Side-chain replacements in a minibinder against a Paenibacillus NTP transferase domain-containing protein

The starting design is an 80-residue minibinder that lays its strands against the target, an NTP transferase domain-containing protein from an unclassified Paenibacillus.

Target sequence: MRAVAICLAAGAGSRMGGAKPARELAPGVSLGSAVLSELAASGVERVVAVLRPGDDGTWLPSGAGAARSDPAGCWPPLERVTCPDADQGMAHSLRCGLAAALGSSGDEPRLDAVLIALADQPFTDAALMRRLLARLAERPELDWTACAGTDGLPVPPVALRSTMFDAVWRLSGDQGARKLLRDTTFQGDALHDVPEQMLLDADTPEELERLRQAWERMHSSRSGIA

Starting binder sequence: MTAAERRRAEVREVAEEHAEEMKEKAEEKHEKYPDKSEPIIIELGHIEFVDDDGNEVILFFFADYDPDDDDFKFRYVYLN

Predicted starting complex, target first:
């Protein structure tokens, strides 16, 4: 299955004073960079980061940037794009990301799927993302795979089969991918066994501090945590 | 020519027929976004048409602005 990852990082972050993807979890690790690292390890052939106007992208890895300081050091190509209309709704960010993912003009789409993740969910890991893609590959009748939220409704990360790209282009107004996942003409499967902790995001400074503490516990286990 | 090659050629012709309109639309939208220090993807909309084989085709248009070149790279994608 040929897939490209789309990291949606175009949220305004107004409750945290802006620049949400750049907010630090640990030295050299931001909300957005943590997600990009996991997407880079998910088996996709390329990663597209979709930014809002005014985001200077300092949280993104350069050719030798902070994300390349991890032991893996092997990333697929990473492309950044700015979505001028991101503040008008998630649909604009998603369409910009899909356009970048499809690439060349005039060619038939070569992708089987896109993997969509939010830059503010730093605990979604590569294993989960691979599982979403694998299930989509094993079940050709499905148009999408996602995680089940606490209310049982599908939430990111999401894998969308190319059969859904037409509907993405046709999203109107401030509609997001959520409309597509609720459309009964598409068949989908939400993973109900994903721990709630993996799907945590941060919309407030208090929530971000909770994520920082959780991150420290996961990465400081040498200090006596089993 | 294969069927896929014929379809690509037909789509290219349709896209070229709309090129001047898309250039004008991209310039109008870009003028409204004065921060030109970053690469931007501008959505230009879509058209629908029926190809020579009777299949519905949806053709989507985008303009990639490259601030280093101060120029647009136009692209389109299609699904059927």

Binder Pro39 and Ile41 form backbone hydrogen bonds with Thr82 on a target strand. The binder's second and third strands cover target helix residues, including Ala99 and Trp169, and reach the loop around Ser105. All structures and binding effects described here are computed, not measured. Each step modifies the running best and is compared with it; replaced residues are always the binder's.

Step 1. Glu43→Asp shortens a first-strand residue that hydrogen-bonds to target His92 and forms a salt bridge with Arg95, near the like-charged Asp85. The replacement is predicted to be damaging. The variant cannot be placed reliably on the target, perhaps because the shorter side chain holds its charge too far from those partners.

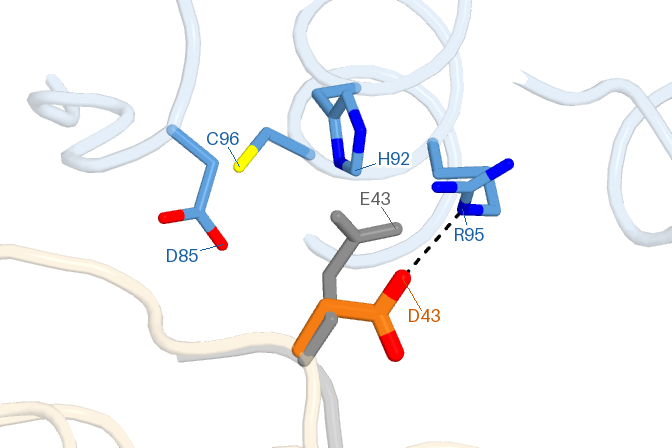
Glu43→Asp near Asp85, His92 and Arg95, with the old side chain gray, the new one orange and target residues blue. These views use one predicted model apiece and draw its polar contacts as dashes; some don't hold up in repeat predictions, and the text doesn't count them.

Step 2. Ile40→Thr alters a first-strand residue lying against target Thr82 and Pro84. The predicted gain is large, and this becomes the running best. Thr40 retains Pro84, while binder Glu38 and Pro39 settle against target Arg80. A smaller, more polar, still β-branched residue may let the strands fit more closely, though the contacts hardly explain so large an effect.

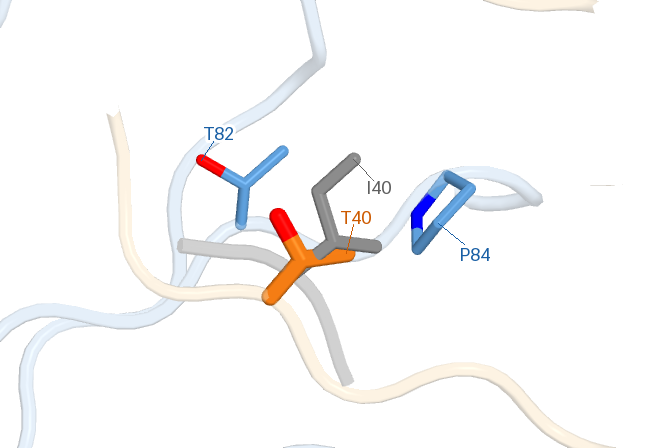
Ile40→Thr beside target Thr82 and Pro84.

Step 3. Pro39→Arg, Glu43→Gln and Leu79→Glu come together. Loop residue Pro39 meets target Arg80 and Thr82, Glu43 engages His92 and Arg95, and third-strand Leu79 contacts Asp166, Trp169 and Arg170. The modelled interface deteriorates sharply. Arg39 pairs with target Glu79, and binder Glu79 with target Arg170, but Gln43 offers only hydrogen bonds and position 79 leaves Trp169. The new charge pairs apparently cannot offset these losses.

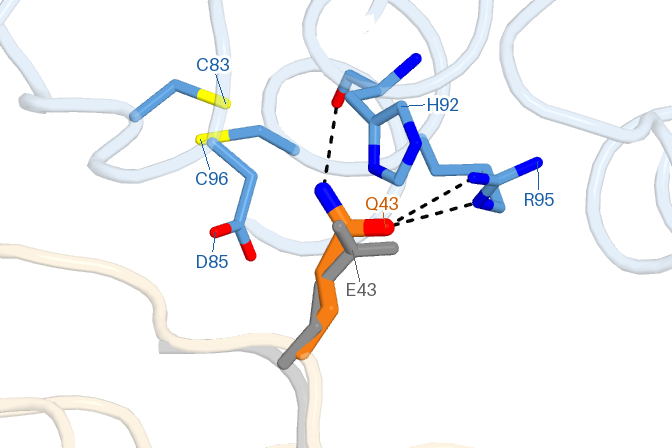
Glu43→Gln with target Asp85, His92 and Arg95.

Step 4. Leu79→Tyr enlarges the residue resting on target Asp166, Trp169 and Arg170. A large predicted loss follows. Tyr79 touches Phe165 and Trp169 but abandons Asp166 and Arg170, suggesting that the ring fits this helical surface less well than leucine.

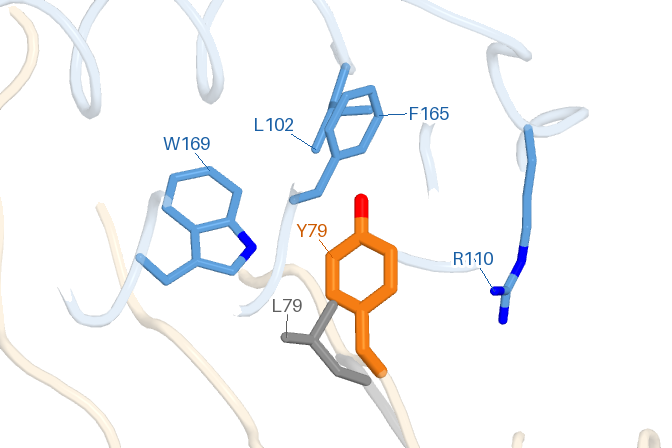
Leu79→Tyr near target Phe165 and Trp169, with the old binder laid onto the new pose.

Step 5. Glu38→Ile and Glu43→Leu replace acids that form salt bridges with target Arg80 and Arg95, respectively. The combination is predicted to be severely damaging. No dependable binding pose emerges, plausibly because hydrocarbon side chains leave both arginines without polar partners.

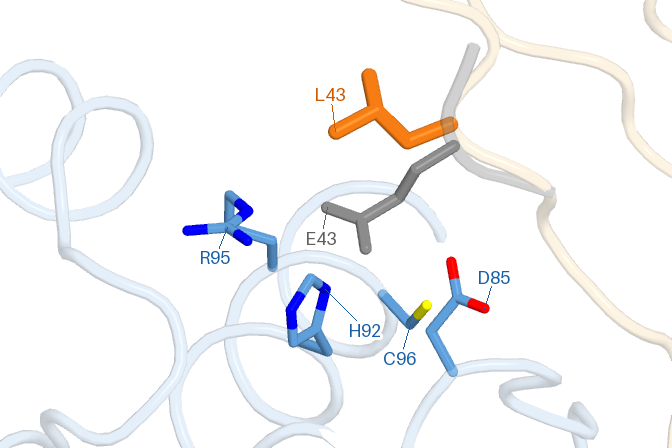
Glu43→Leu near target His92 and Arg95, with the variant laid onto the earlier design's pose.

Step 6. Glu38→Gln, Val50→Thr and Arg75→Leu are combined. Loop residue Glu38 pairs with target Arg80, Val50 has no lasting target contact, and third-strand Arg75 hydrogen-bonds to the Ala99 backbone. The modelled interface improves, and all three are carried forward. Gln38 hydrogen-bonds to Arg80, Thr50 stays uninvolved, and Leu75 lies against Gly103, although binder Ile41 loses Ala99 and Ala100. Leucine may suit this uncharged patch, but its contribution is not isolated.

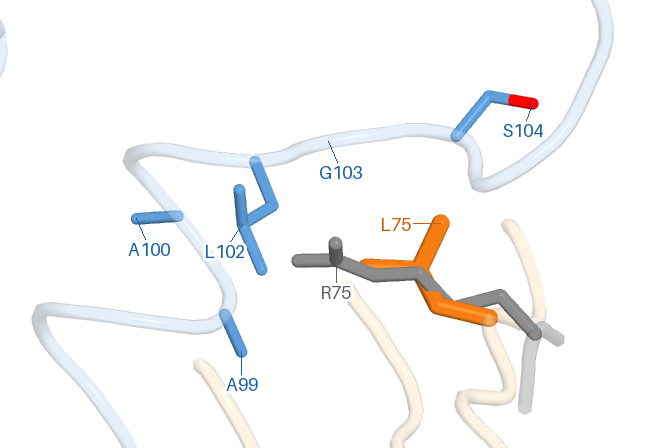
Arg75→Leu near target Ala99 and Gly103.

Step 7. Glu43→Pro removes the partner of target His92 and Arg95, while Lys73→Glu reverses a third-strand charge that grazes Ser104. The result is a large predicted loss. Pro43 touches only Pro84, and Glu73 brushes Gly103. Proline cannot supply glutamate's polar bonds and may also distort the strand.

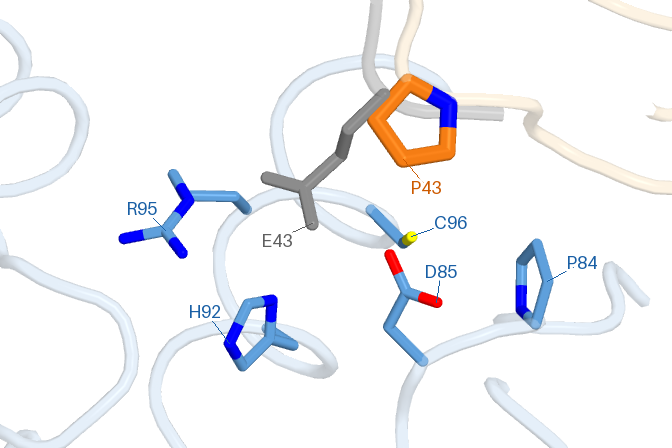
Glu43→Pro with target Pro84, His92 and Arg95.

Step 8. Gln38→Glu restores the acid at a position hydrogen-bonded to target Arg80, and Ile41→Leu reshapes a first-strand residue contacting Val81 and Cys96. The pair is predicted to be strongly damaging. The Arg80 salt bridge returns and Leu41 adds Ala100, while binder Thr40 loses Thr82. The contacts explain little, though losing β-branching could unsettle the strand.

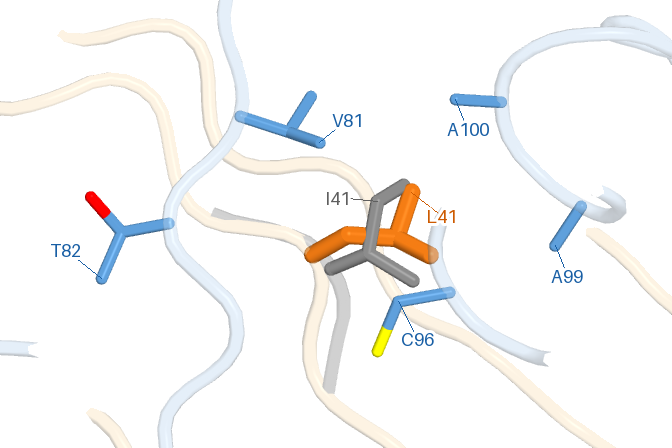
Ile41→Leu among target Val81, Cys96 and Ala100.

Step 9. Lys25→Arg, in the first helix, and Asp64→Lys, in the second strand, change residues with no persistent target contact. Together they are predicted to be advantageous, giving a new running best. Arg25 remains uninvolved, whereas Lys64 forms a salt bridge with target Glu79. Binder Ile41 regains Ala100 and Lys73 bonds to the Gly103 backbone, though Leu75 leaves Gly103. The new charge pair is a likely, but unisolated, cause.

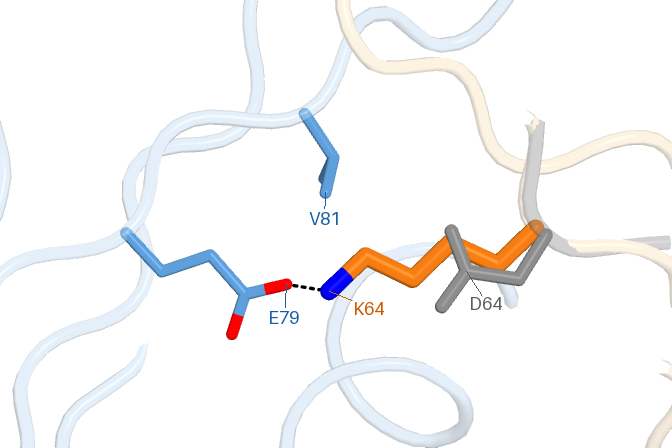
Asp64→Lys beside target Glu79 and Val81.

Step 10. Glu43→Pro is now paired with Phe74→Arg. Glu43 engages target His92 and Arg95, while third-strand Phe74 only skims Ser105. The modelled interface deteriorates greatly. Pro43 scarcely reaches Pro84 and Asp85, Arg74 grazes Ser104, and binder Tyr76 loses its hydrogen bond to Ser105. Removal of Glu43's polar bonds probably contributes.

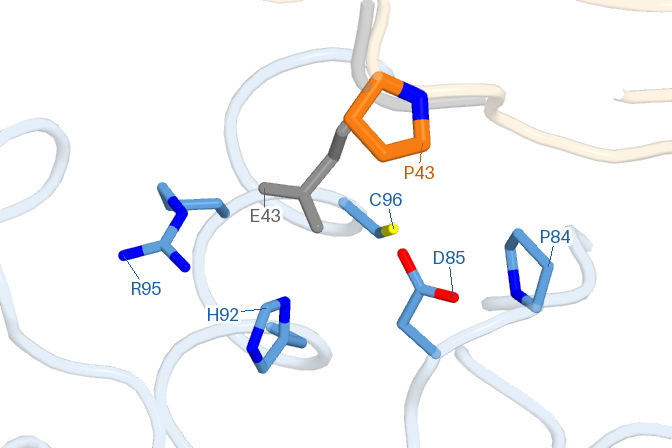
Glu43→Pro near target Asp85, His92 and Arg95.

Step 11. Ala9→Glu, Tyr33→Leu and Phe60→Leu affect, respectively, a helix residue without steady target contact, a loop residue on target Pro84 and a second-strand residue on Trp169. They are predicted to be tolerated, leaving the running best unchanged. Glu9 finds no partner and each leucine keeps its predecessor's contact, so aromatic rings seem dispensable here.

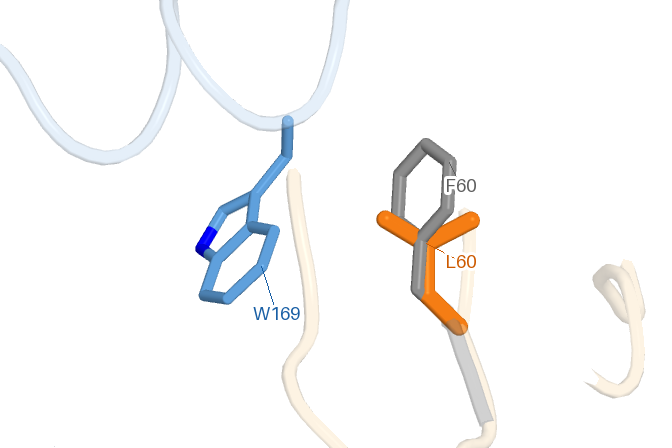
Phe60→Leu beside target Trp169.

Step 12. Arg8→Glu, Glu43→Ile and Val77→Ala are made together. Helix residue Arg8 brushes target Asp107, Glu43 engages His92 and Arg95, and third-strand Val77 contacts Trp169. The predicted loss is large. Glu8 disengages, Ile43 lies against Arg95, Cys96 and Trp169, and Ala77 shifts to Leu102. Binder Phe62 also leaves Trp169. The new nonpolar contacts apparently do not replace the lost polar bonds and tryptophan cover.

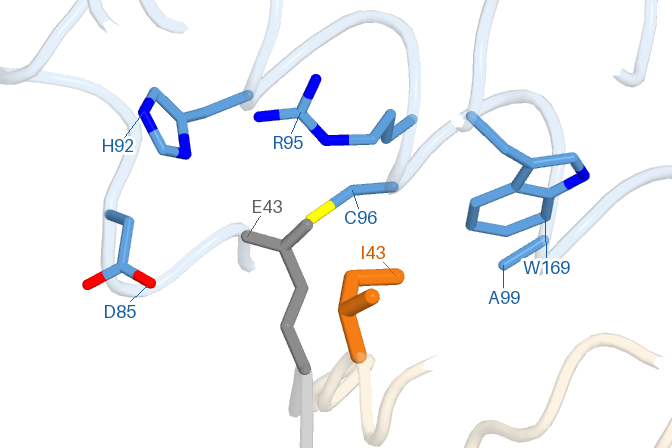
Glu43→Ile among target Arg95, Cys96 and Trp169.

Step 13. Pro39→Gln, Ile41→Phe and Lys64→Arg alter residues contacting, respectively, target Arg80, the Val81–Cys96–Ala100 patch and Glu79. This set is predicted to be highly damaging. The Thr82 backbone bonds and Glu79 salt bridge survive, but Gln39 loses Arg80, and Phe41 trades Val81 and Ala100 for Ala99. The ring may be too bulky, since binder Phe62 and Tyr76 also lose contacts.

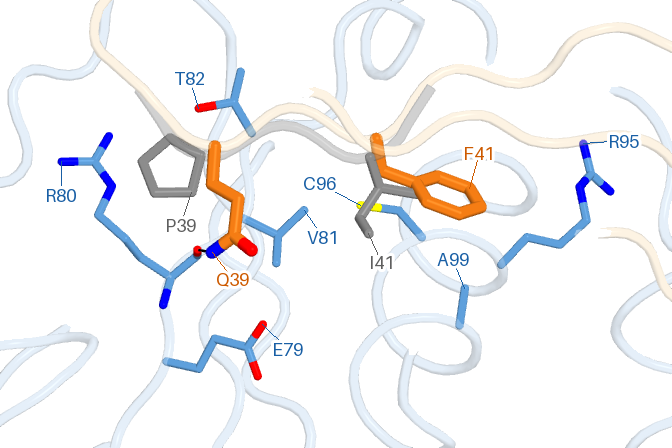
Ile41→Phe and Pro39→Gln near target Arg80, Val81, Thr82 and Cys96.

Step 14. Ile41→Val trims the residue on target Val81, Cys96 and Ala100, while Phe60→Leu and Val77→Tyr change neighbours of Trp169. The modelled interface is essentially unchanged, and none is retained. Val41 loses Ala100, Leu60 keeps Trp169, and Tyr77 spreads to the Ser105 loop, hydrogen-bonding to the Ala99 and Ser104 backbones. Gains and losses may cancel.

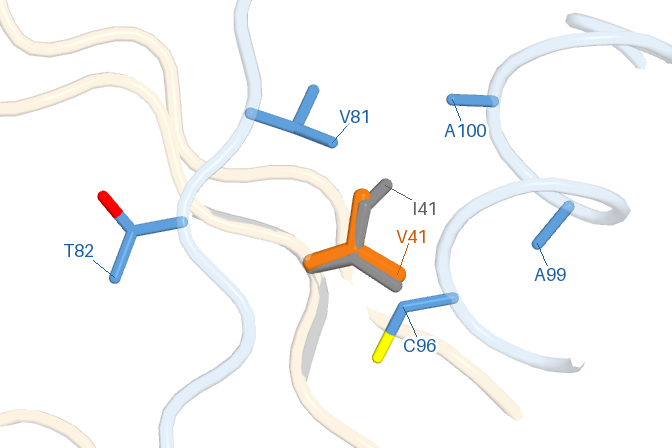
Ile41→Val with target Val81, Cys96 and Ala100.

Step 15. Phe60→Leu alone replaces the ring resting on target Trp169. It is predicted to be neutral and is not carried forward. Leu60 maintains the contact, while binder Asn80 gains a backbone hydrogen bond to Arg170 and Lys73 loses its bond to Gly103. Either hydrophobic side chain appears sufficient.

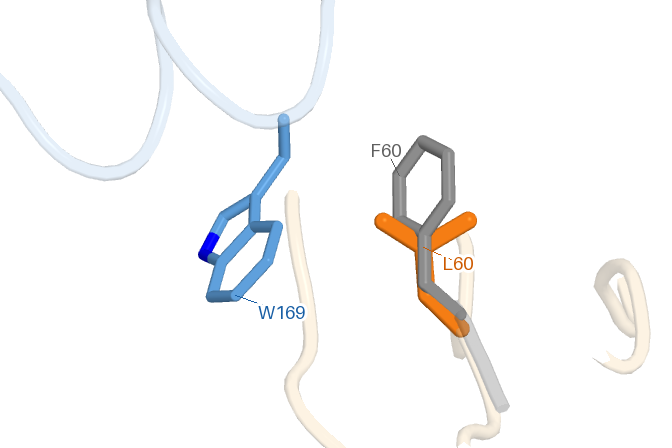
Phe60→Leu against target Trp169.

The best design overall comes from step 9 and carries Lys25→Arg, Glu38→Gln, Ile40→Thr, Val50→Thr, Asp64→Lys and Arg75→Leu. Its interface is modelled with confidence, and its predicted gain over the start is large.

Final binder sequence: MTAAERRRAEVREVAEEHAEEMKERAEEKHEKYPDKSQPTIIELGHIEFTDDDGNEVILFFFAKYDPDDDDFKFLYVYLN

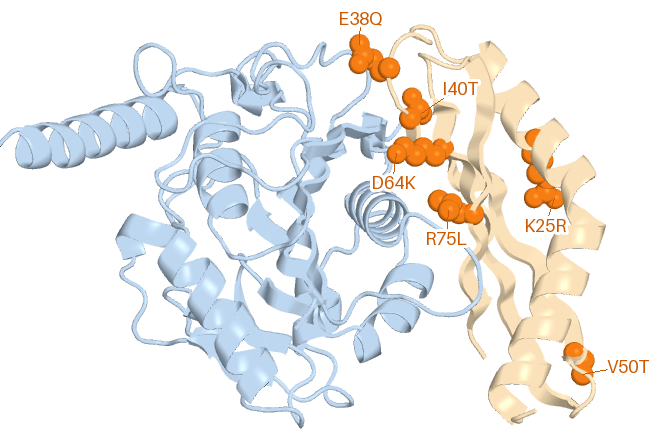
The final complex, with the target pale blue, the binder pale orange and side chains that differ from the start as orange spheres.

The predictions favor a binder that pairs its backbone with target Thr82 through Pro39 and a β-branched hydrophobic residue at 41, with threonine between them. They favor glutamate at 43, facing target His92 and Arg95: every variant replacing it loses ground, although only aspartate is tested alone. Target Trp169 prefers hydrophobic cover from binder Phe62, Val77, Leu79 and either phenylalanine or leucine at 60. With less certainty, the predictions favor Lys64 opposite target Glu79, Gln38 beside Arg80 and Leu75 near Ala99. They argue against tyrosine at binder position 79 and, from combined replacements only, against glutamate there, leucine or phenylalanine at 41, and loss of Pro39.